A nanobody against a cupin domain, replacement by replacement

The starting design was a 116-residue nanobody that sat against the strands and loops of its target, an (S)-ureidoglycine aminohydrolase cupin domain-containing protein from Alphaproteobacteria. Every structure here was computed, and every statement about binding came from a prediction for the interface, not from a measurement.

Target sequence: MSQTPPATTTVVKTIRFDPASAADPSMPTTTREWYADPTGCFKSGFWASAPGRAEIRYDKDELCVILEGVVRLTDGAGDSQTYRAGDTFVIPRGFTGIWETIEPTRKFYAIHRNGGN

Starting nanobody: QVQLQESGGGLVQAGGSLRLSCVASGRIFSSDSMVWFRQAPGKERKFVAAIRLTETLYAESVKGRFTISRDNAKNTVHLQMNSLKPEDTAVYYCHSVDSESFDEYWGKGTQVTVSS

Co-folded model of the target and the binder:
Amino acid sequence: MSQTPPATTTVVKTIRFDPASAADPSMPTTTREWYADPTGCFKSGFWASAPGRAEIRYDKDELCVILEGVVRLTDGAGDSQTYRAGDTFVIPRGFTGIWETIEPTRKFYAIHRNGGN
Amino acid sequence: QVQLQESGGGLVQAGGSLRLSCVASGRIFSSDSMVWFRQAPGKERKFVAAIRLTETLYAESVKGRFTISRDNAKNTVHLQMNSLKPEDTAVYYCHSVDSESFDEYWGKGTQVTVSS
Repeated sequence: MSQTPPATTTVVKTIRFDPASAADPSMPTTTREWYADPTGCFKSGFWASAPGRAEIRYDKDELCVILEGVVRLTDGAGDSQTYRAGDTFVIPRGFTGIWETIEPTRKFYAIHRNGGN
Repeated sequence: QVQLQESGGGLVQAGGSLRLSCVASGRIFSSDSMVWFRQAPGKERKFVAAIRLTETLYAESVKGRFTISRDNAKNTVHLQMNSLKPEDTAVYYCHSVDSESFDEYWGKGTQVTVSS
């Protein structure tokens, strides 16, 4: 039945990987959100950070695409992986470990936060 | 729901000091940083100083003159600005990013004017 389109048509959101994105890697942490669904459970955009170290414990899933820079992730078993421009990886919900920004980094992210909050 | 409110700006002569404060209200941020930016007329916002759980960071132009500190009991971050120069004239903004949602929060800004 829903042949009559809604008064407002849902459209595609284009995200382009632009090295000049607004997120600035010369300071601790910045983000520039490109999209968030109405509930806030799904978001995507750009993140950047100056070098630094953080302990992380995720209550979300995150798809990461490194656009520039170098990061290292160390898991709870002490195993490390280093990611550079062009690398794509997922940090799944429940991950506990260390995120190290080794060089000033820009990242595209998409996150999903379960539980409707 | 989170709001950041700056205070402490004003007019001061070169060589003087000001202390800025940023009070956070609403939900407490997780372990991410609190950051000061500044914006001179017609320029882009520039990083000034940041405080994380275990470290502080400063723009090269303010090292040795500015000190950032945190009072967790009052959800307040301070920027002590000493040896002020006319080049420090700007609107100063408090900024933070929630480490779980990646939401950005900005204050309204406080004007600092340093006269010769």

Residues are numbered sequentially along each chain, not by an antibody scheme. The binder's framework residues Phe37 and Phe47, with Ala50, Arg52 and Leu57 of its CDR2 loop, gathered around target Met27 and Pro28. Its CDR3 loop laid Phe102 against target Thr31, Trp47, Glu62, Tyr109 and Ile111, while binder Asp103 formed a salt bridge with target Lys43. Each variant was built on, and compared with, the best design so far, called the template.

The first variant was Val97Met + Ser101Lys. In CDR3, Val97 had rested on target Thr29, and the backbone of Ser101 had hydrogen-bonded to target Lys43. Predicted binding was weaker, and no reliable pose emerged. A lysine beside Lys43 may have been repelled, though the methionine could also have been responsible.

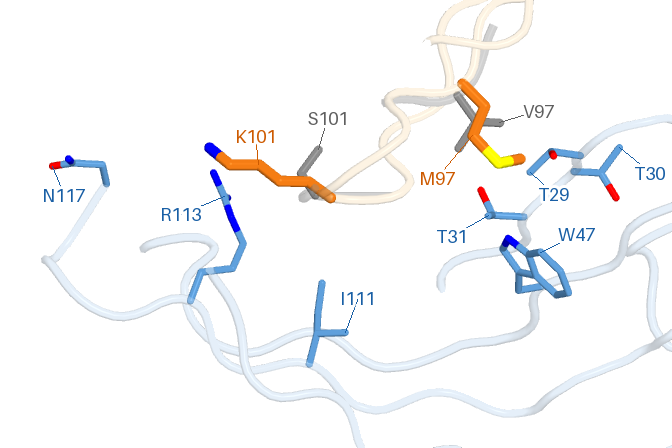
Val97Met + Ser101Lys laid onto the template's pose near target Thr29, Thr31 and Arg113, with old side chains gray, new ones orange and target residues blue. Dashes in these pictures mark polar contacts in a single prediction; the text follows the consensus of the predictions, so the two can differ.

Asp32His + Arg52Asn changed a CDR1 residue without steady contacts and an arginine that hydrogen-bonded to target Ser49 and the Pro28 backbone. The variant ranked worse, and its placement was uncertain. Asparagine was perhaps too short to reach the arginine's partners, but its effect was not isolated.

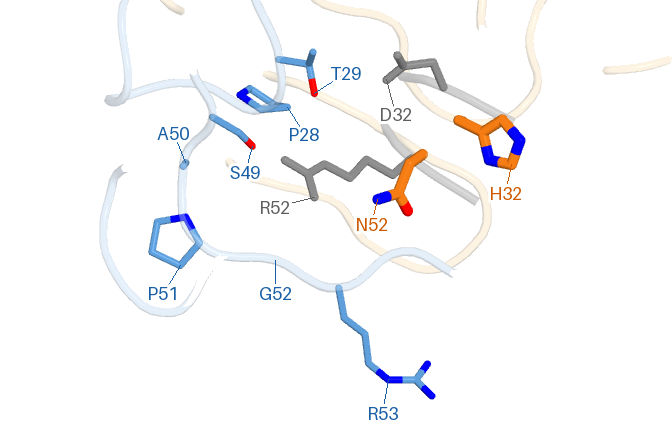
Asp32His + Arg52Asn overlaid on the template's pose, with target Pro28, Thr29 and Ser49.

Val97Arg + Phe102Leu replaced the valine on target Thr29 and the ring beside target Trp47 and Tyr109. The pair was predicted to diminish binding and gave no dependable model of the complex. Leucine offers less flat surface than phenylalanine, and arginine added bulk and charge, so either could have hurt.

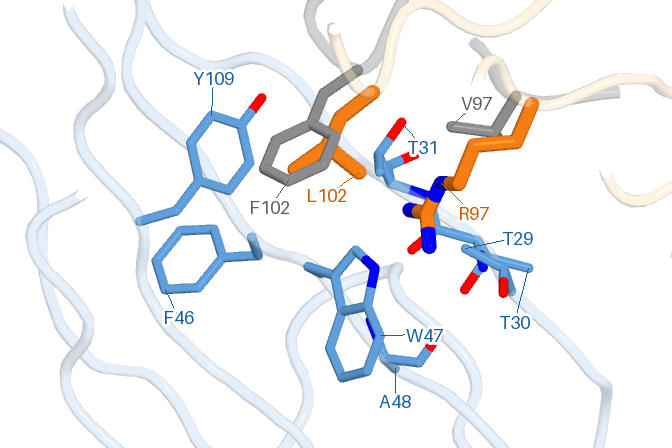
Val97Arg + Phe102Leu overlaid on the template's pose, with target Thr29, Thr31, Trp47 and Tyr109.

Glu100Tyr altered a CDR3 residue lying against target Asp59. It ranked worse and could not be placed with confidence. Removing an acid from beside another acid was evidently not enough, and the large, rigid tyrosine may have fitted poorly.

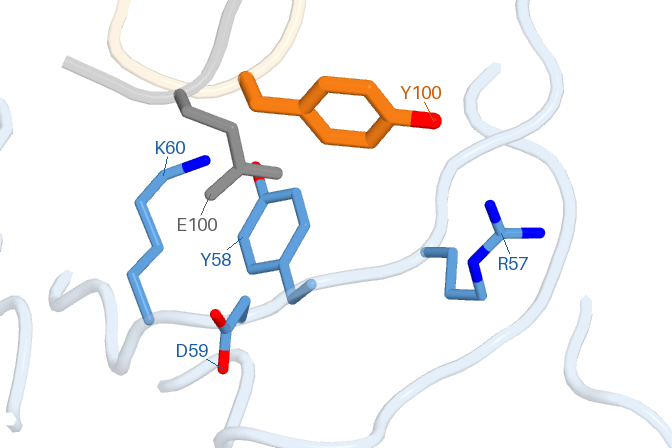
Glu100Tyr overlaid on the template's pose, beside target Arg57 through Lys60.

In Ser33Asn + Val97Asp, the CDR1 serine had only grazed target Pro28 and Thr29, and the valine had leaned on Thr29. Predicted binding weakened, with no settled pose. Burying an aspartate against threonine would plausibly be costly, although the larger asparagine might also have crowded the site.

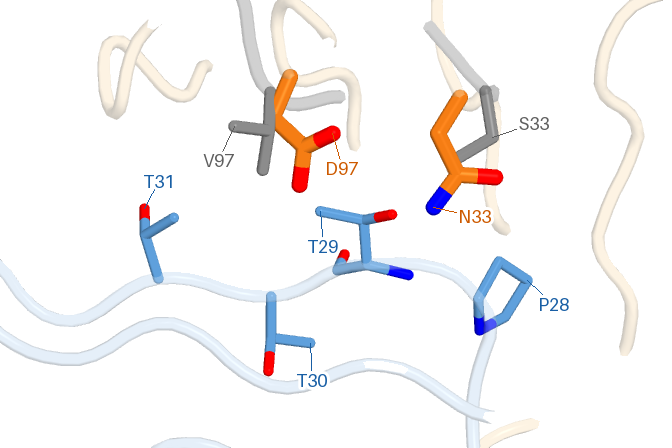
Ser33Asn + Val97Asp overlaid on the template's pose, beside target Pro28 through Thr31.

Val35Phe enlarged a CDR1 side chain that brushed target Met27 and Pro28. This replacement was predicted to diminish binding, and the complex became ill-defined. The valine's light contact probably did not mean there was room for a ring.

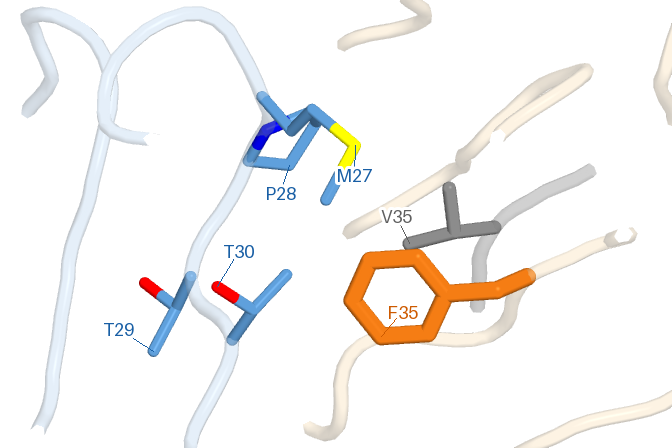
Val35Phe with target Met27, Pro28, Thr29 and Thr30.

Ala50Pro + Leu57Trp changed two CDR2 residues that touched target Pro28. The variant ranked about the same, so the template stayed. Both new residues still met Pro28. Binder Glu55 gained a hydrogen bond to the target Arg53 backbone, while binder Arg52 stopped resting on Pro28, and these changes may have offset each other.

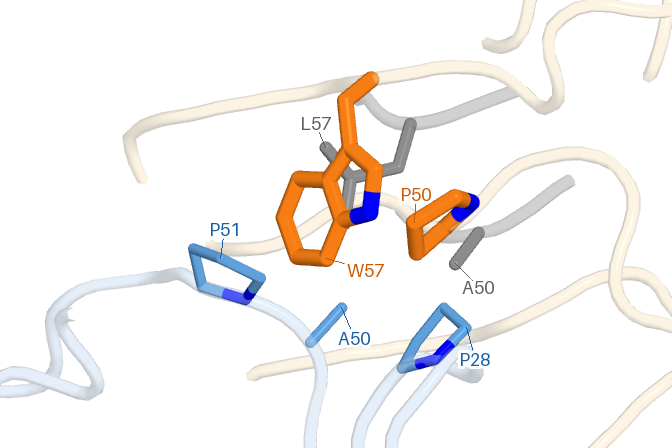
Ala50Pro + Leu57Trp with target Pro28, Ala50 and Pro51.

Phe102Tyr added a hydroxyl to the ring lying among target Thr31, Trp47, Glu62, Tyr109 and Ile111. Predicted binding was stronger, and this variant became the template. The tyrosine kept those contacts and added hydrogen bonds to target Tyr58, Glu62 and Lys107. A hydroxyl can both donate and accept hydrogen bonds, which likely suited a site with hydrophobic walls and charged groups close by.

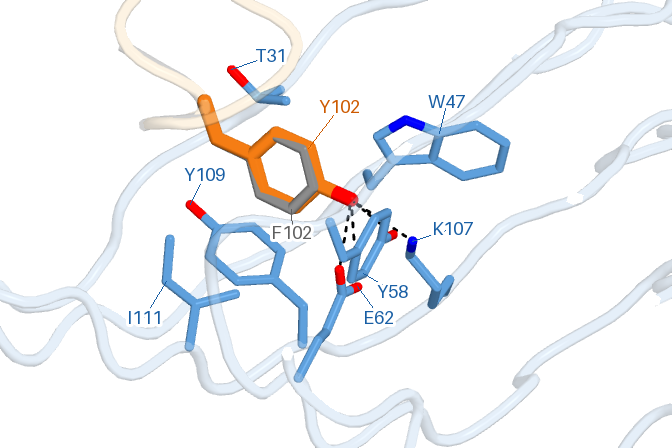
Phe102Tyr among target Thr31, Trp47, Tyr58, Glu62, Lys107, Tyr109 and Ile111.

Tyr102His put a smaller polar ring in place of that tyrosine, with its bonds to target Tyr58, Glu62 and Lys107. It ranked far worse and lacked a trustworthy pose. Histidine probably could neither fill the hydrophobic space nor reach the hydroxyl's partners.

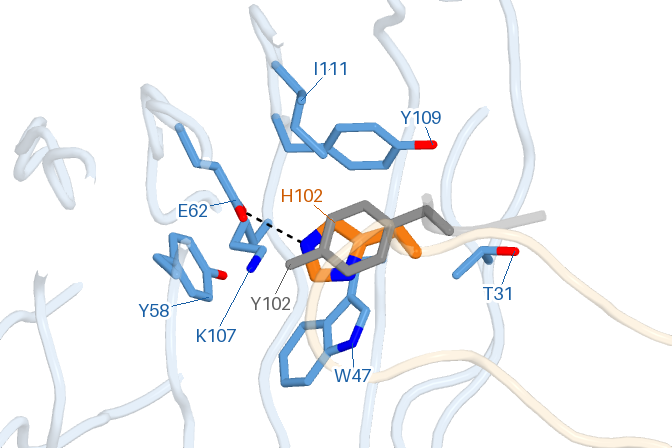
Tyr102His with target Trp47, Tyr58, Glu62, Lys107 and Tyr109.

Ile28Tyr + Glu100Met changed a CDR1 residue with no lasting contact and the glutamate that, in this template, hydrogen-bonded to the target Asp59 backbone. The pair was predicted to boost binding and was carried forward. Met100 spread along target Tyr58, Asp59, Lys60 and Arg113, and its backbone bonded to Lys60. Binder Tyr102 traded its bond to Tyr58 for one to Lys60. Since binder Tyr28 also stayed clear of the target, the flexible, uncharged methionine was the likelier cause, though it was not tested alone.

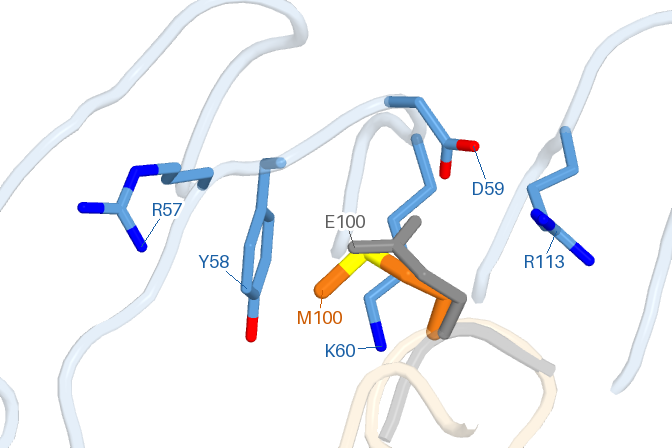
Glu100Met with target Arg57, Tyr58, Asp59, Lys60 and Arg113.

Val97Ile slightly lengthened the side chain on target Thr29. Predicted binding was essentially unchanged, and the valine was kept. Isoleucine also reached target Thr30 and Thr31, but binder Tyr102 lost its backbone hydrogen bond to Thr31. The extra contact apparently brought no net benefit.

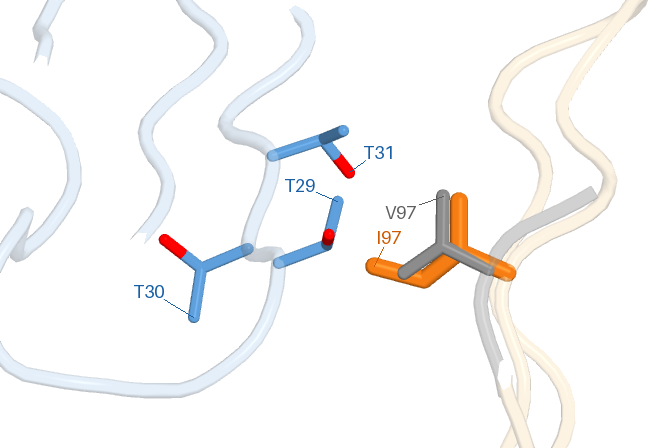
Val97Ile beside target Thr29, Thr30 and Thr31.

Glu55Val + Glu104Phe replaced two binder glutamates, one in CDR2 bonded to the target Arg53 backbone and one in CDR3 bonded to target Thr31. Predicted binding was far weaker, and no clear pose remained. Neither new side chain can form hydrogen bonds, which may explain the drop, but their shares could not be separated.

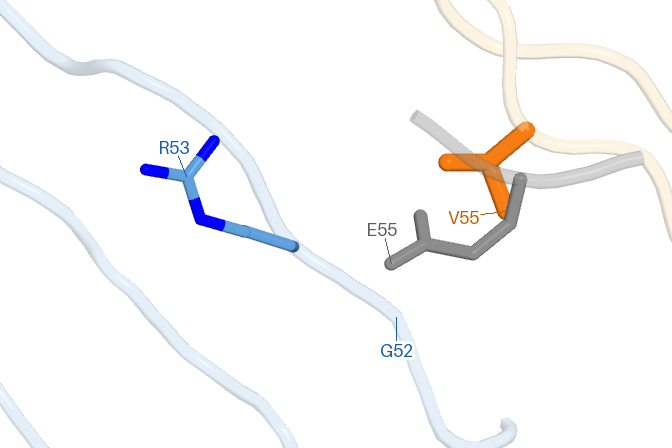
Glu55Val beside target Gly52 and Arg53.

Ser101Glu placed an acid at the position whose backbone bonded to target Lys43. The variant ranked far worse, without a credible placement. An attraction to Lys43 might have been expected. As the earlier variant with lysine here also lost ground, the position may need a small residue more than either charge.

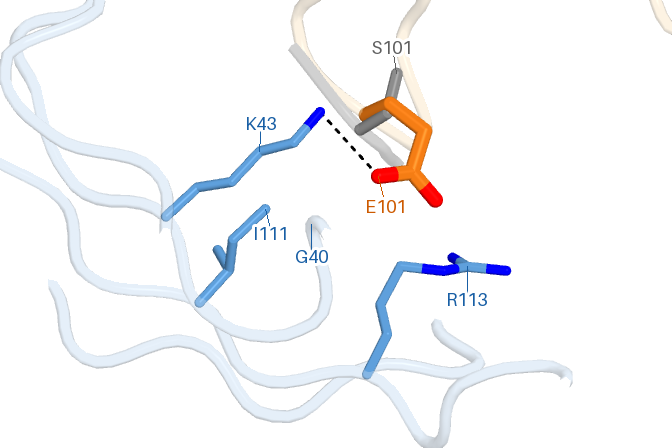
Ser101Glu with target Gly40, Lys43, Ile111 and Arg113.

Arg52Asp + Leu57Phe changed the leucine on target Pro28 and the arginine, which by then touched target Pro28 and Gly52 and bonded to target Ser49 and the Ala50 backbone. This pair ranked worse. Phe57 still met Pro28, but Asp52 made only a hydrogen bond to the target Arg53 backbone, and binder Val35 lost contact with Pro28. Tryptophan at 57 had been tolerated in another pair, so the short, acidic aspartate was the likelier cause.

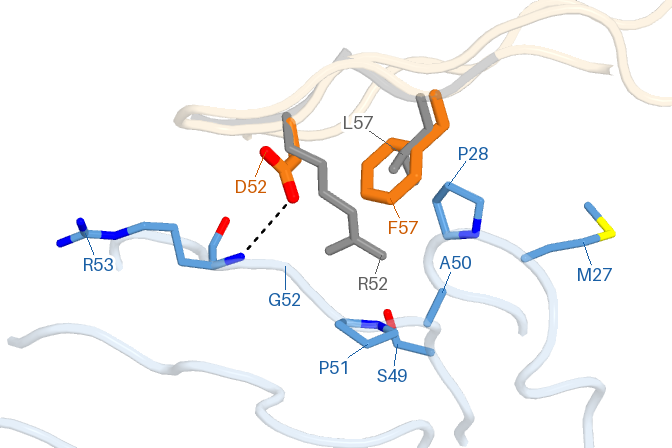
Arg52Asp + Leu57Phe with target Pro28, Ser49, Ala50, Gly52 and Arg53.

Met100His + Glu104Gln altered the methionine lying along target Tyr58 to Lys60 and Arg113, and the glutamate bonded to target Thr31. The ranking hardly moved, and the template was retained. His100 covered less surface but hydrogen-bonded to Asp59 and kept the backbone bond to Lys60, while Gln104 kept the bond to the Thr31 backbone. Binder Tyr102 now touched Lys60 without bonding to it. A polar contact may have compensated for lost packing at 100, and a charge at 104 seemed dispensable.

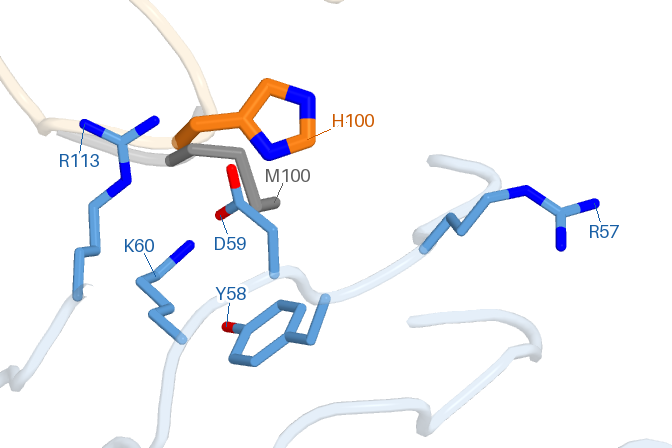
Met100His with target Tyr58, Asp59, Lys60 and Arg113.

Tyr102Ile swapped the ring beside target Trp47 and Tyr109, then bonded to target Lys60, Glu62 and Lys107, for a branched aliphatic side chain. It was predicted to diminish binding greatly, and the pose was unresolved. Hydrophobic character alone seemed insufficient without the ring's shape and its hydroxyl.

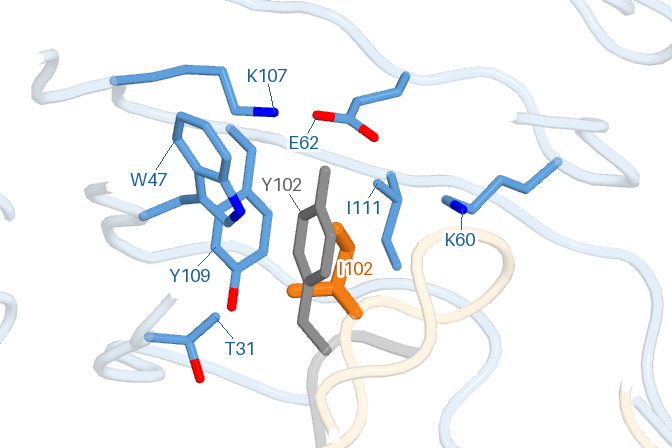
Tyr102Ile among target Trp47, Lys60, Glu62, Lys107, Tyr109 and Ile111.

Arg52Lys + Ser99Ile changed the arginine bonded to target Ser49 and Ala50, and a CDR3 serine whose backbone bonded to target Lys60. The variant ranked better and became the template. Lys52 hydrogen-bonded to target Thr29, Ser49 and the Pro28 backbone, and lay against Pro28, Pro51 and Gly52. Ile99 kept the backbone bond and reached target Ile56. Binder Asp32 and Ser33 engaged Thr29, and binder Leu53 made a backbone bond with target Arg53, although Tyr102 lost its bonds to Thr31 and Lys60. The slimmer basic side chain, the new hydrophobic contact or both may have helped.

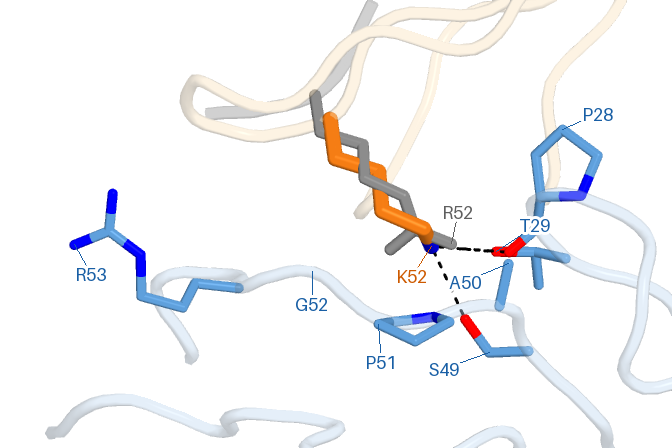
Arg52Lys with target Pro28, Thr29, Ser49, Pro51 and Gly52.

Ser30Lys changed a CDR1 residue that had no steady contact with the target. Predicted binding was weaker. The lysine made no steady contact either, yet binder Asp32 and Ser33 lost their contacts with target Thr29, and Lys52 lost its bond to the Pro28 backbone. The effect was presumably indirect, perhaps through a shift in CDR1.

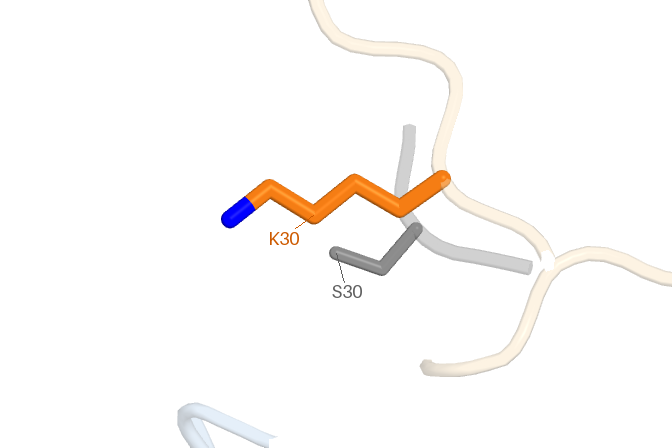
Ser30Lys, with no target residue close enough to be drawn.

The best design overall carried Ile28Tyr + Arg52Lys + Ser99Ile + Glu100Met + Phe102Tyr. It ranked far better than the start, although its predicted interface was only moderately confident.

Final nanobody: QVQLQESGGGLVQAGGSLRLSCVASGRYFSSDSMVWFRQAPGKERKFVAAIKLTETLYAESVKGRFTISRDNAKNTVHLQMNSLKPEDTAVYYCHSVDIMSYDEYWGKGTQVTVSS

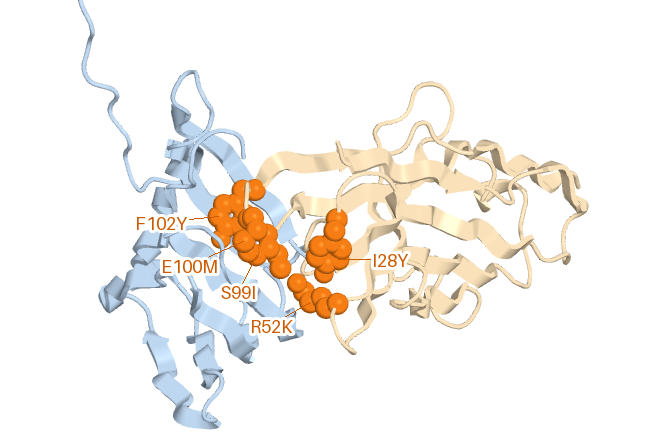
The whole final complex, with the target pale blue, the binder pale orange and the side chains that differ from the start as orange spheres.

The predictions favored, most clearly, a tyrosine at binder position 102, with its ring against target Trp47, Tyr109 and Ile111 and its hydroxyl near Glu62 and Lys107. Around it, they favored a hydrophobic residue at 99 facing target Ile56, methionine or histidine at 100 beside target Asp59 and Lys60, a small serine at 101, and valine or isoleucine at 97. At the other patch, they favored nonpolar cover for target Met27 and Pro28 from binder positions 35, 37, 47, 50 and 57, and a long basic side chain at 52 reaching target Ser49 and Pro28. Hydrogen-bonding side chains at binder 55 and 104 appeared worth keeping. The preferences at 52, 55, 99, 100 and 104 rested largely on paired replacements and were less certain.

The predictions argued against histidine or aliphatic residues at 102, tyrosine at 100, glutamate at 101, phenylalanine at 35 and lysine at 30. More tentatively, they disfavored short side chains at 52 and charged or long ones at 97.